Side-chain edits to a minibinder against the glycine cleavage system H protein

The target was the glycine cleavage system H protein from Aquificota.

Target sequence: MEFPEDLLYTREHTWARQEEDGRVVIGVTEFVQRELGEISYVELPPEGEKVSQMEVIGSVESLRGVTEIYSPLSGTVMEVNELLLDDPTVINDDPYGEGWIAVVELEDPSELDRLMDAWDYQALIERELEGFSLEDDEEE

Starting binder sequence: DEEIRRAVRQLLAAKRRFKESLREFLESDASAEELRAFAAAARRFLKEQQAIARDLLRRTDDPELRRKLRRVLHFIRRVRIRLAYLEERAQ

Here is the predicted structure of the unmutated complex.
């Protein structure tokens, strides 16, 4: 499993790539496509929508179910990847490249400090896979 | 309202029954073929429960019910991930 080092990550398996002009490209990680298998549908946020950090902005669907897309950052949706409306399997093939979801104009740069780097994200994944326990679910 | 509360209780009961099934499976000496069969059946069940939970989440503003529904959805995601992991390792 690959964890690009130029990205920042959330515990909900979304990534953010900071661009030079204050824009941030966001998408879902490879972990999402392993969870869902072949993706059949993507619900994209509308362009112009204001979103908040960790707000649900869309969804990814397959025969196995649906998972929500959580925005890693607050801002305004400037662009969405309309290719995914015609061919959502691009997320399966290239989740960190052509499978991008949206471009967000960043509202608050300090929010970047709340995101995980690749090392922290890898540790989270390893803990969830190796430390799986049904007892973790009984009581909040 | 009472219909939504009852539906949430039924969803939680179904989750408990599934957890017992999953626990028993994980403690067994299952073959790769048995794992694949269990995972396929589990995925169908979990997809149905997810649809119910997502529908109920749209129909209630009660914070306690919403919290319970989000926990069900989180559990479903954790199990889907675990099943995928086990299948990969069994190859």
């Amino acid at each position: 499993m690959e964890f690009p080092e130029d990205l920042l990550y959330t515990r909900e398996h979304t990534w953010a790539r900071q661009e030079e002009d204050g824009r941030v490209v966001i998408g879902v990680t490879e972990f999402v496509q392993r969870e869902l298998g072949e993706i059949s549908y993507v619900e994209l946020p509308p362009e112009g929508e204001k979103v908040s950090q960790m707000e649900v902005i869309g969804s990814v669907e397959s025969l196995r179910g649906v998972t929500e897309i959580y925005s890693p950052l607050s801002g305004t949706v400037m662009e969405v990847n309309e290719l995914l409306l015609d061919d959502p399997t691009v997320i399966n093939d290239d989740p960190y490249g052509e499978g991008w979801i949206a471009v967000v104009e960043l509202e608050d740069p300090s929010e970047l400090d709340r995101l995980m780097d690749a090392w922290d994200y890898q540790a989270l994944i390893e803990r969830e896979l190796e430390g799986f326990s049904l007892e973790d679910d009984e009581e909040e | 309202d009472e219909e939504i509360r009852r539906a949430v209780r039924q969803l939680l009961a179904a989750k408990r029954r599934f957890k017992e099934s999953l626990r028993e499976f994980l403690e067994s000496d299952a073959s790769a073929e048995e794992l694949r069969a269990f995972a396929a059946a589990a995925r169908r069940f979990l997809k149905e429960q997810q649809a119910i939970a997502r529908d109920l989440l749209r129909r209630t503003d009660d914070p306690e019910l919403r919290r319970k529904l989000r926990r069900v959805l989180h559990f479903i995601r954790r199990v889907r991930i675990r099943l995928a992991y086990l299948e990969e390792r069994a190859q």

All structures, and all effects on binding, were predicted computationally and were not measured.

The first round made two edits to the binder, R to K at position 80 and R to Y at position 82, both in helix 3. R80 had formed a salt bridge with target E35 and hydrogen bonds to the target backbone at R64 and V66, while R82 had bonded to the backbone of target L129 and rested against F132. Predicted binding was far weaker, and the starting design remained the parent sequence. The model could not place the variant reliably. Loss of the arginine hydrogen bonds was a plausible cause, although the edits could not be judged separately.

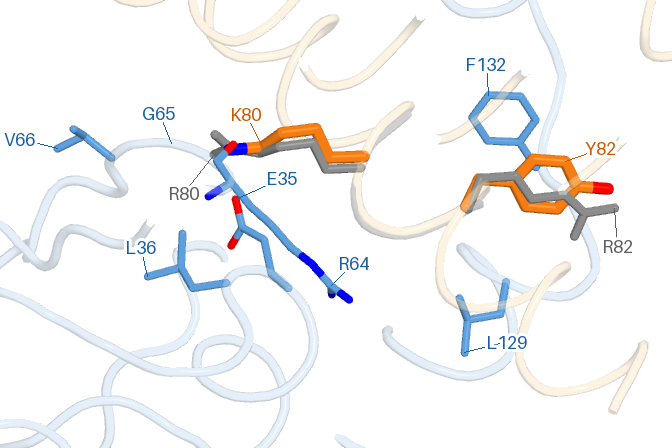
R to K at position 80 and R to Y at position 82, with old side chains gray, new ones orange, and target residues including E35, R64, V66, L129 and F132 blue. The close-ups each come from a single predicted structure, whose polar contacts are dashed; only those that persist from model to model count as bonds in the text.

Round two changed R to T at position 54 in helix 2, where the arginine had lain against target V66 and paired with E68. This edit alone made the design much less likely to bind, by the model, and was discarded. No dependable complex emerged, perhaps because threonine, being short and uncharged, could not replace the salt bridge.

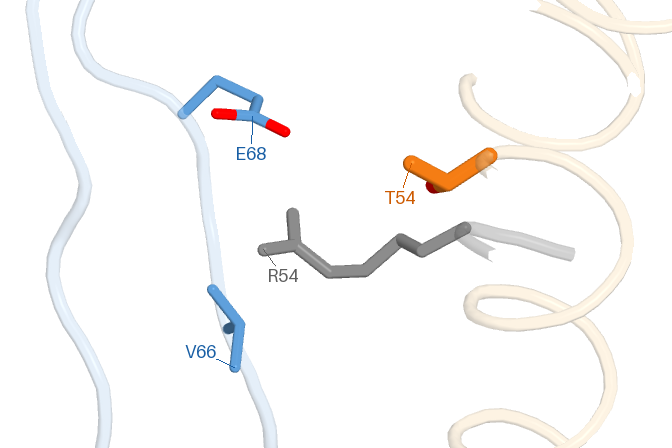
R to T at position 54, beside target V66 and E68.

Round three combined K to R at position 19, Q to M at position 50 and R to N at position 82, one in each helix. The old residues had hydrogen-bonded to the target backbone at L134, V66 and L129, respectively, and K19 had also paired with target D137. Predicted binding fell far below that of the parent sequence. With no trustworthy bound structure, the loss could not be traced to any one edit.

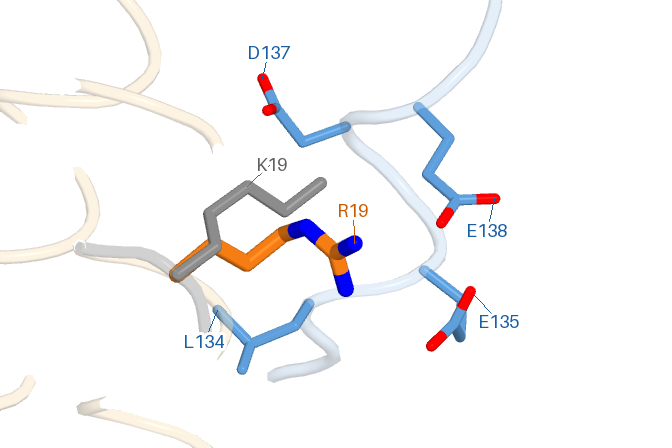
K to R at position 19, overlaid on the parent pose near target L134, E135, D137 and E138.

In round four the edits were K to L at position 15 in helix 1 and R to S at position 43 in helix 2. K15 had formed a salt bridge with target D137, and R43 had pressed against the similarly charged target R64. The model judged binding much less likely and found no convincing pose. Losing the salt bridge, the packing on R64, or both may have outweighed any relief from repulsion.

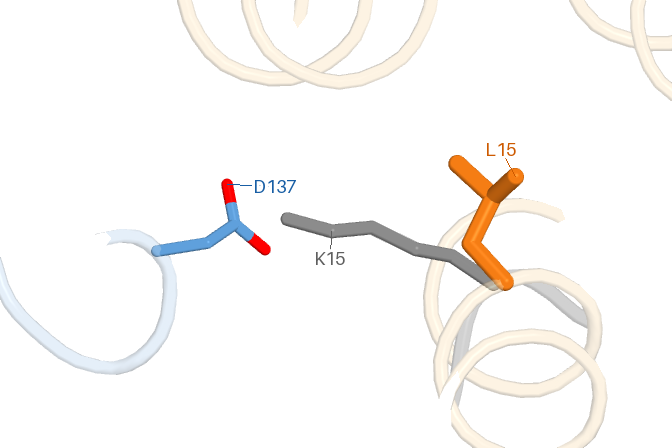
K to L at position 15, overlaid on the parent pose beside target D137.

Round five paired R to M at position 43, next to target R64, with I to A at position 81 in helix 3, where isoleucine had touched target F31 and E35. Predicted binding was essentially unchanged, and the parent sequence was retained. Both new residues kept the old partners, while binder E87 gained a salt bridge with R64 and binder K68 met target E140. The edits may each have been neutral, or reduced repulsion at position 43 may have offset a smaller packing surface at position 81.

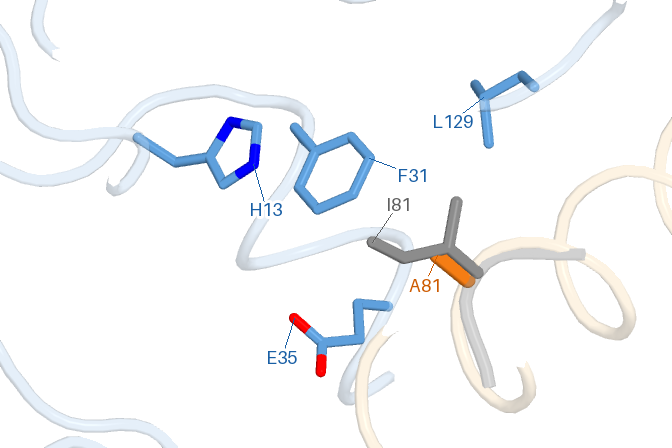
I to A at position 81, among target H13, F31, E35 and L129.

Round six introduced K to R at position 19, K to L at position 47 in helix 2 and Y to R at position 85 in helix 3. K19 had engaged target L134 and D137, K47 the target loop at L63 and R64, and Y85 target L129. The variant was far less likely to bind, by the model, and was set aside. Its placement was uncertain, so contacts offered no explanation. It shared R19 with round three, but other edits accompanied that residue both times.

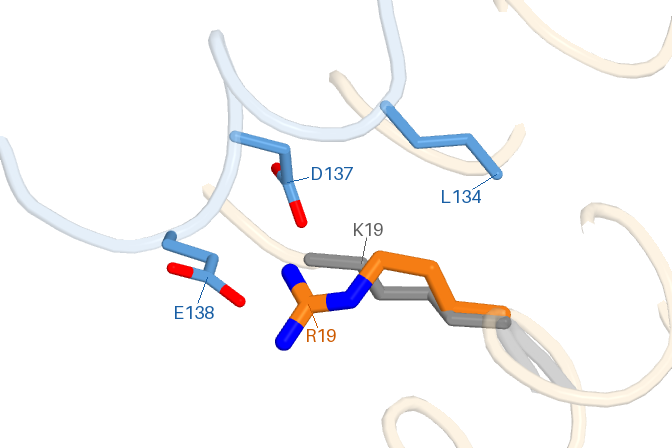
K to R at position 19, superimposed on the parent pose near target L134, D137 and E138.

Round seven changed I to M at position 81 and E to D at position 88, both in helix 3. I81 had contacted target F31 and E35, and E88 had paired with target R34. Predicted binding was stronger, and this variant became the parent sequence. M81 kept the earlier contacts and also reached target R34 and L129, while D88 preserved the salt bridge. The longer, flexible methionine probably fitted better between the target helices, though a contribution from D88 could not be excluded.

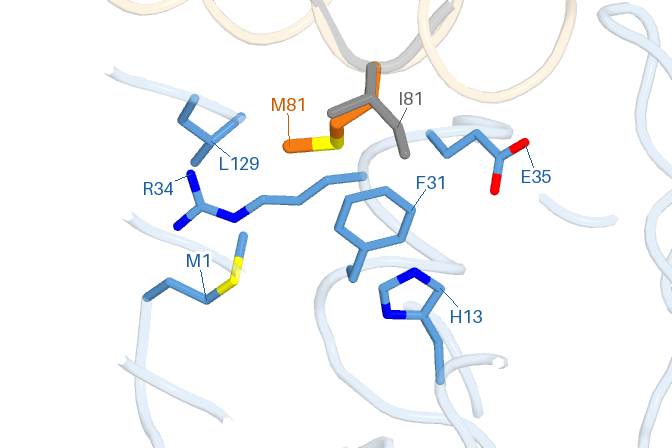
I to M at position 81, with target residues including F31, R34, E35 and L129.

In round eight, R to K at position 54 accompanied Y to V at position 85. R54 had engaged target V66 and E68, and Y85 had covered target L129. The model predicted weaker binding than for the new parent sequence. K54 still paired with E68 but left V66, V85 made no lasting contact, and binder K47 lost its hold on target L63 and R64. Preserving the charge was apparently insufficient when packing was lost at both edited positions.

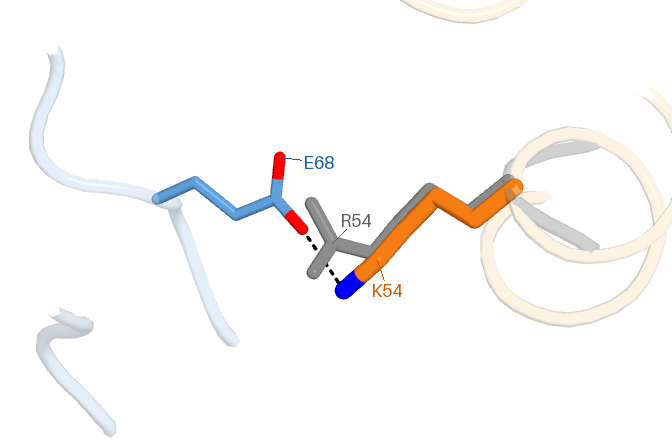
R to K at position 54 beside target E68, with the parent binder overlaid on the new pose.

Round nine changed Q to E at position 50 in helix 2, where glutamine had touched target V66 and hydrogen-bonded to its backbone. Binding became less likely, by the model, and the edit was dropped. E50 still bonded to that backbone but packed against target G65, and binder R54 gained a backbone bond to V66. These contacts did not clearly explain the decline; the cost of partly burying a charge was one possibility.

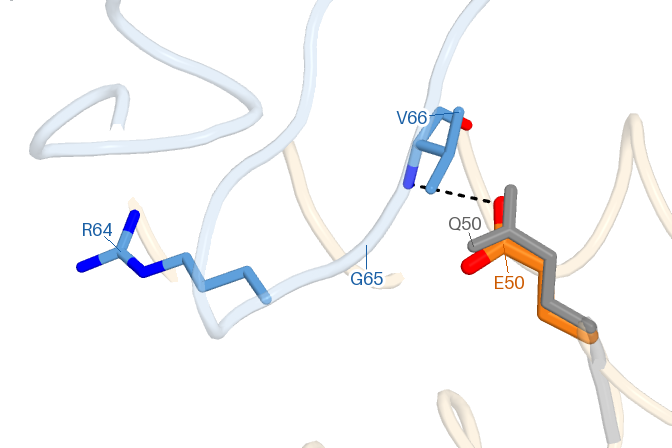
Q to E at position 50, alongside target R64, G65 and V66.

Round ten combined K to M at position 19, L to Y at position 22 and R to F at position 78. In helix 1, K19 and L22 had both touched target L134, with K19 also pairing with D137 and E139. In helix 3, R78 had engaged target E128, F132 and the backbone of S133. Predicted binding was much weaker. M19 stayed on L134, Y22 met F132, and F78 lay against target H13, F31, E128 and L129, but the polar bonds of the old residues were gone. New hydrophobic contacts seemed a poor substitute for charge pairing near the target's acidic tail.

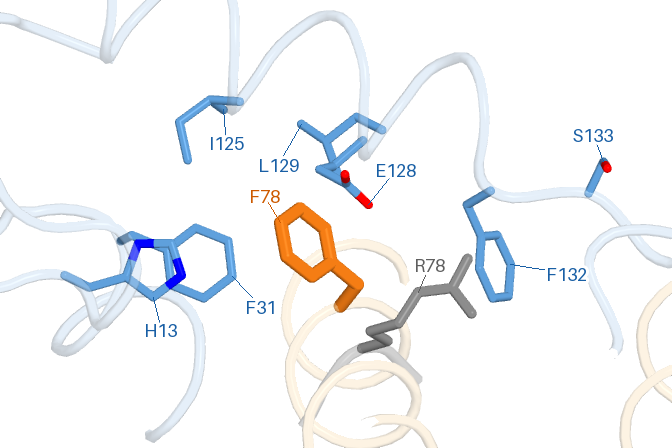
R to F at position 78, with target residues including H13, F31, E128, L129 and F132.

The edits in round eleven were Q to T at position 50, R to N at position 54 and M to E at position 81. Q50 and R54 had held the target strand at V66 and E68, while M81 had touched target F31, R34, E35 and L129. By the model, this design was far less likely to bind, and it had no well-defined pose. The shorter side chains may have failed to reach the strand, and E81 would have brought a negative charge near target E35.

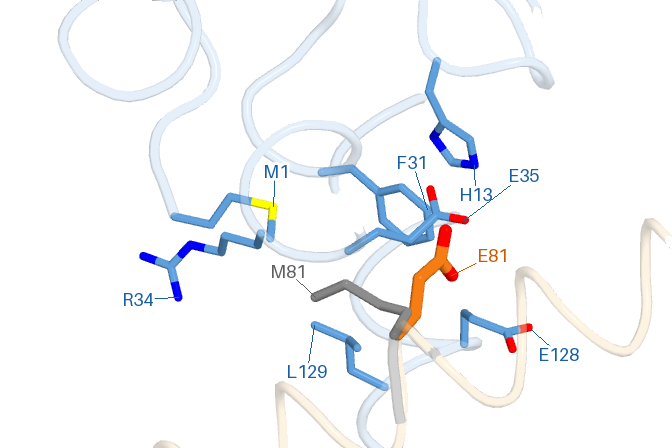
M to E at position 81, overlaid on the parent pose near target F31, R34, E35 and L129.

Round twelve changed F to L at position 75 and R to L at position 77 in helix 3. F75 had leaned on target D137, and R77 had formed salt bridges with target E12 and E35 and a hydrogen bond to T67. Predicted binding weakened sharply, leaving the parent sequence in place. No reliable complex was obtained. Leucine could supply none of the polar bonds of R77, a likely cause, though the edit at position 75 may have shared the blame.

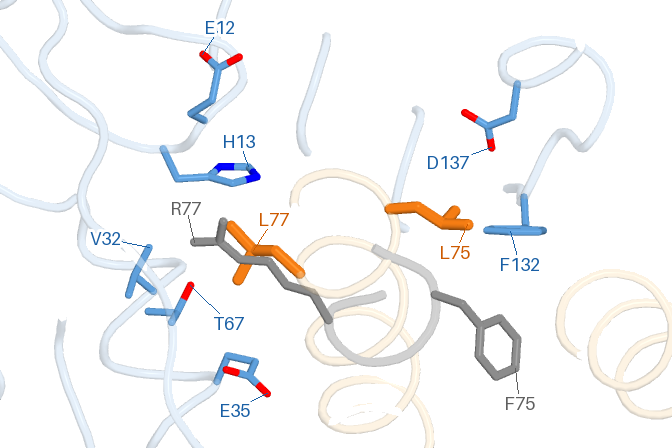
R to L at position 77 and F to L at position 75, with target residues including E12, E35, T67 and D137.

Round thirteen changed R to F at position 43, where the arginine had sat against target R64. The design was more likely to bind, by the model, and was carried forward as the parent sequence. F43 packed against R64, binder E87 gained a salt bridge with that residue, and binder K47 bonded to the backbone of target S62, although binder R71 lost its pairing with target E138. The aromatic ring probably removed repulsion while giving the target arginine a broad surface to rest on.

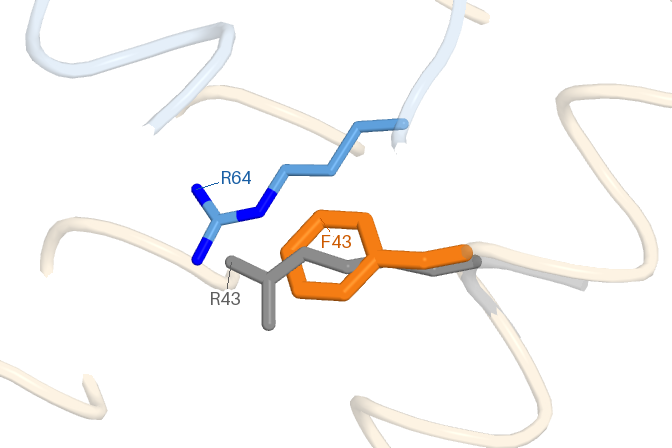
R to F at position 43, next to target R64.

In round fourteen the edit was F to N at position 75, whose ring had rested on target D137. Weaker predicted binding followed, so phenylalanine was kept. N75 only grazed D137, and binder R78 and R82 lost their bonds to the target backbone at S133 and L129. The bulky ring may have helped hold the target's tail in position for these neighbors.

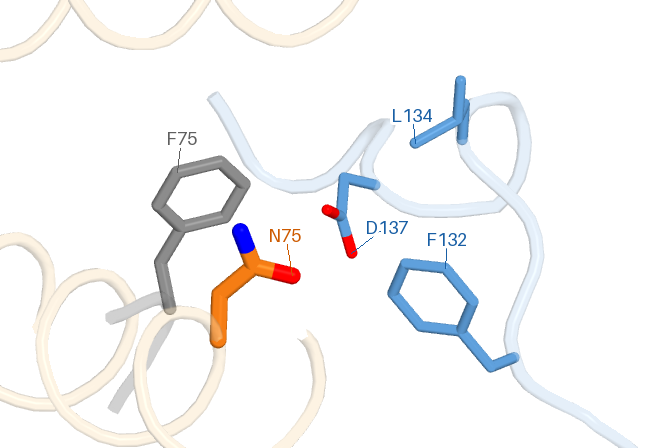
F to N at position 75, near target F132, L134 and D137.

Round fifteen changed R to Y at position 71 in helix 3, where arginine had made only glancing contact with target D137, E138 and E140. The model rated binding about as likely as before, and the edit was not adopted. Y71 settled against E140, but a contact at the very tip of the target chain appeared to count for little.

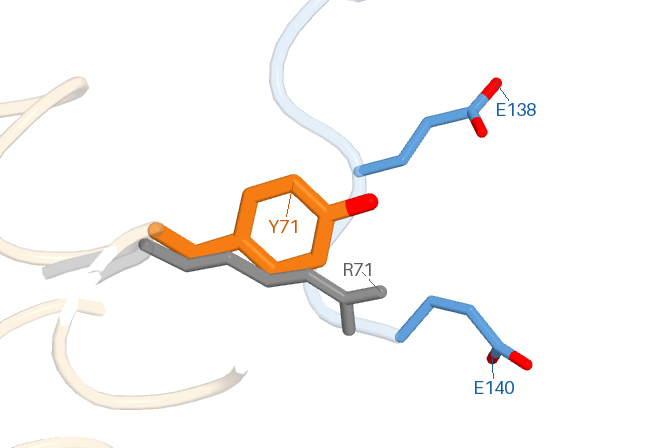
R to Y at position 71, near target E138 and E140.

Round sixteen brought together L to M at position 46, K to A at position 47 and R to Y at position 82. L46, in helix 2, had made no persistent target contact, K47 had engaged the target from S62 to G65, and R82 had touched target F132 and the backbone of L129. Predicted binding strengthened, and all three edits entered the parent sequence. M46 remained off the interface, A47 touched target R64, and Y82 lay against F132. Binder M81 gained target H13 but left R34, and binder R78 lost its salt bridge with target E128. Removing a positive charge near R64 or pairing aromatic rings at F132 could have helped, but neither was tested alone.

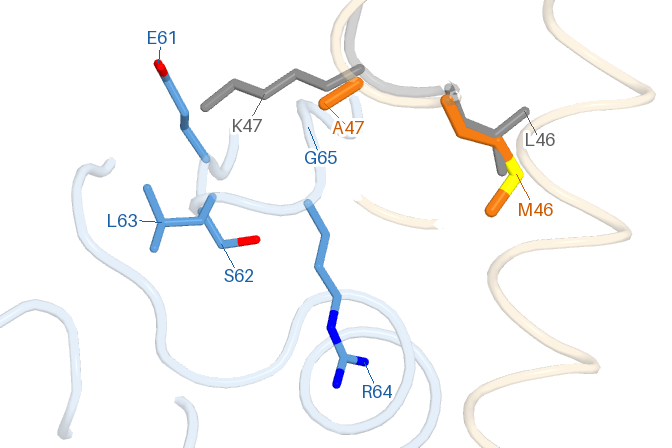
K to A at position 47 and L to M at position 46, beside target E61 through G65.

Round seventeen changed Q to A at position 50, where glutamine had still packed and hydrogen-bonded against target V66. The variant was less likely to bind, by the model, and was rejected. A50 had no stable partner, and binder R80 lost its bonds to the target backbone at R64 and V66 while gaining contact with L36. Together with round nine, this suggested that the site favored a neutral polar side chain long enough to reach the strand.

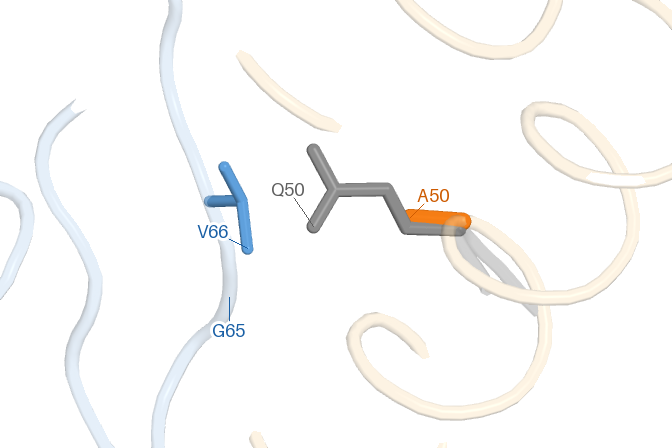
Q to A at position 50, facing target G65 and V66.

Round eighteen changed R to K at position 80 on its own. The arginine had linked target E35 with the backbone of R64 and V66. Predicted binding was far weaker than for the parent sequence. K80 kept only the backbone bond to R64, and binder R77 lost its bond to target T67. Lysine apparently could not span partners that the broad guanidinium group held together, which may also have accounted for the first round.

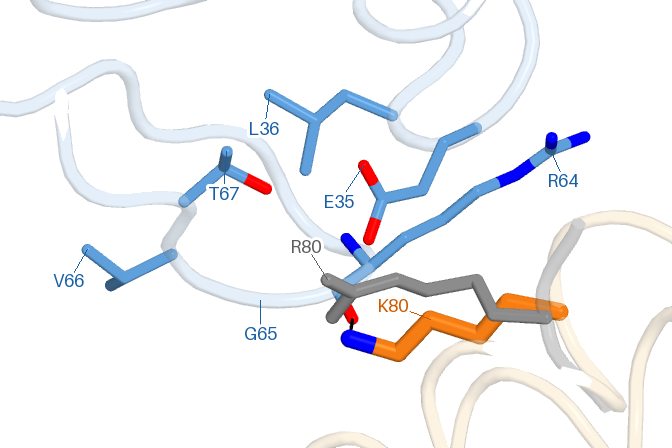
R to K at position 80, with target residues including E35, R64, V66 and T67.

The best design overall came from round sixteen, with far stronger predicted binding than the start and a confidently modelled interface. It carried F43, M46, A47, M81, Y82 and D88.

Final binder sequence: DEEIRRAVRQLLAAKRRFKESLREFLESDASAEELRAFAAAAFRFMAEQQAIARDLLRRTDDPELRRKLRRVLHFIRRVRMYLAYLEDRAQ

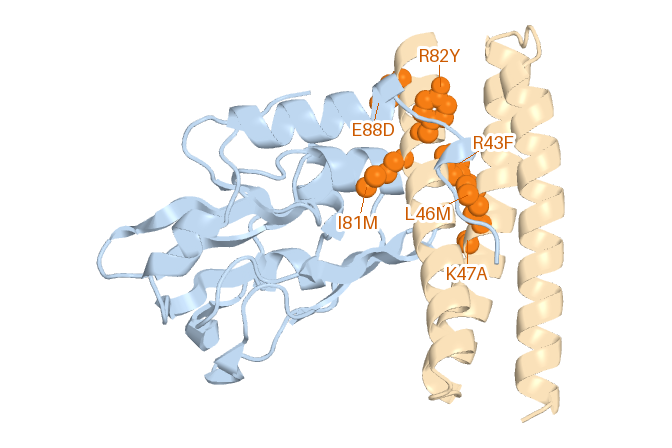
The final complex, with the target pale blue, the binder pale orange, and side chains that differ from the start as orange spheres.

Taken together, the predictions favored a binder with arginine at position 80 to join target E35 to the backbone of R64 and V66, glutamine at position 50 against V66, and arginine at position 54 to reach V66 and E68. They also favored phenylalanine at position 43 beside target R64 and at position 75 beside target D137. Less direct evidence, from combined edits, supported keeping binder R77 near target E12 and E35, and binder K15, K19 and R78 along the acidic tail. The same caution applied to binder M81 against target F31, Y82 against F132, Y85 against L129 and the small A47 near R64. The model disfavored lysine at position 80, shorter side chains at positions 50, 54 and 75, a negative charge at position 50, and variants that traded salt bridges to acidic target residues for hydrophobic bulk.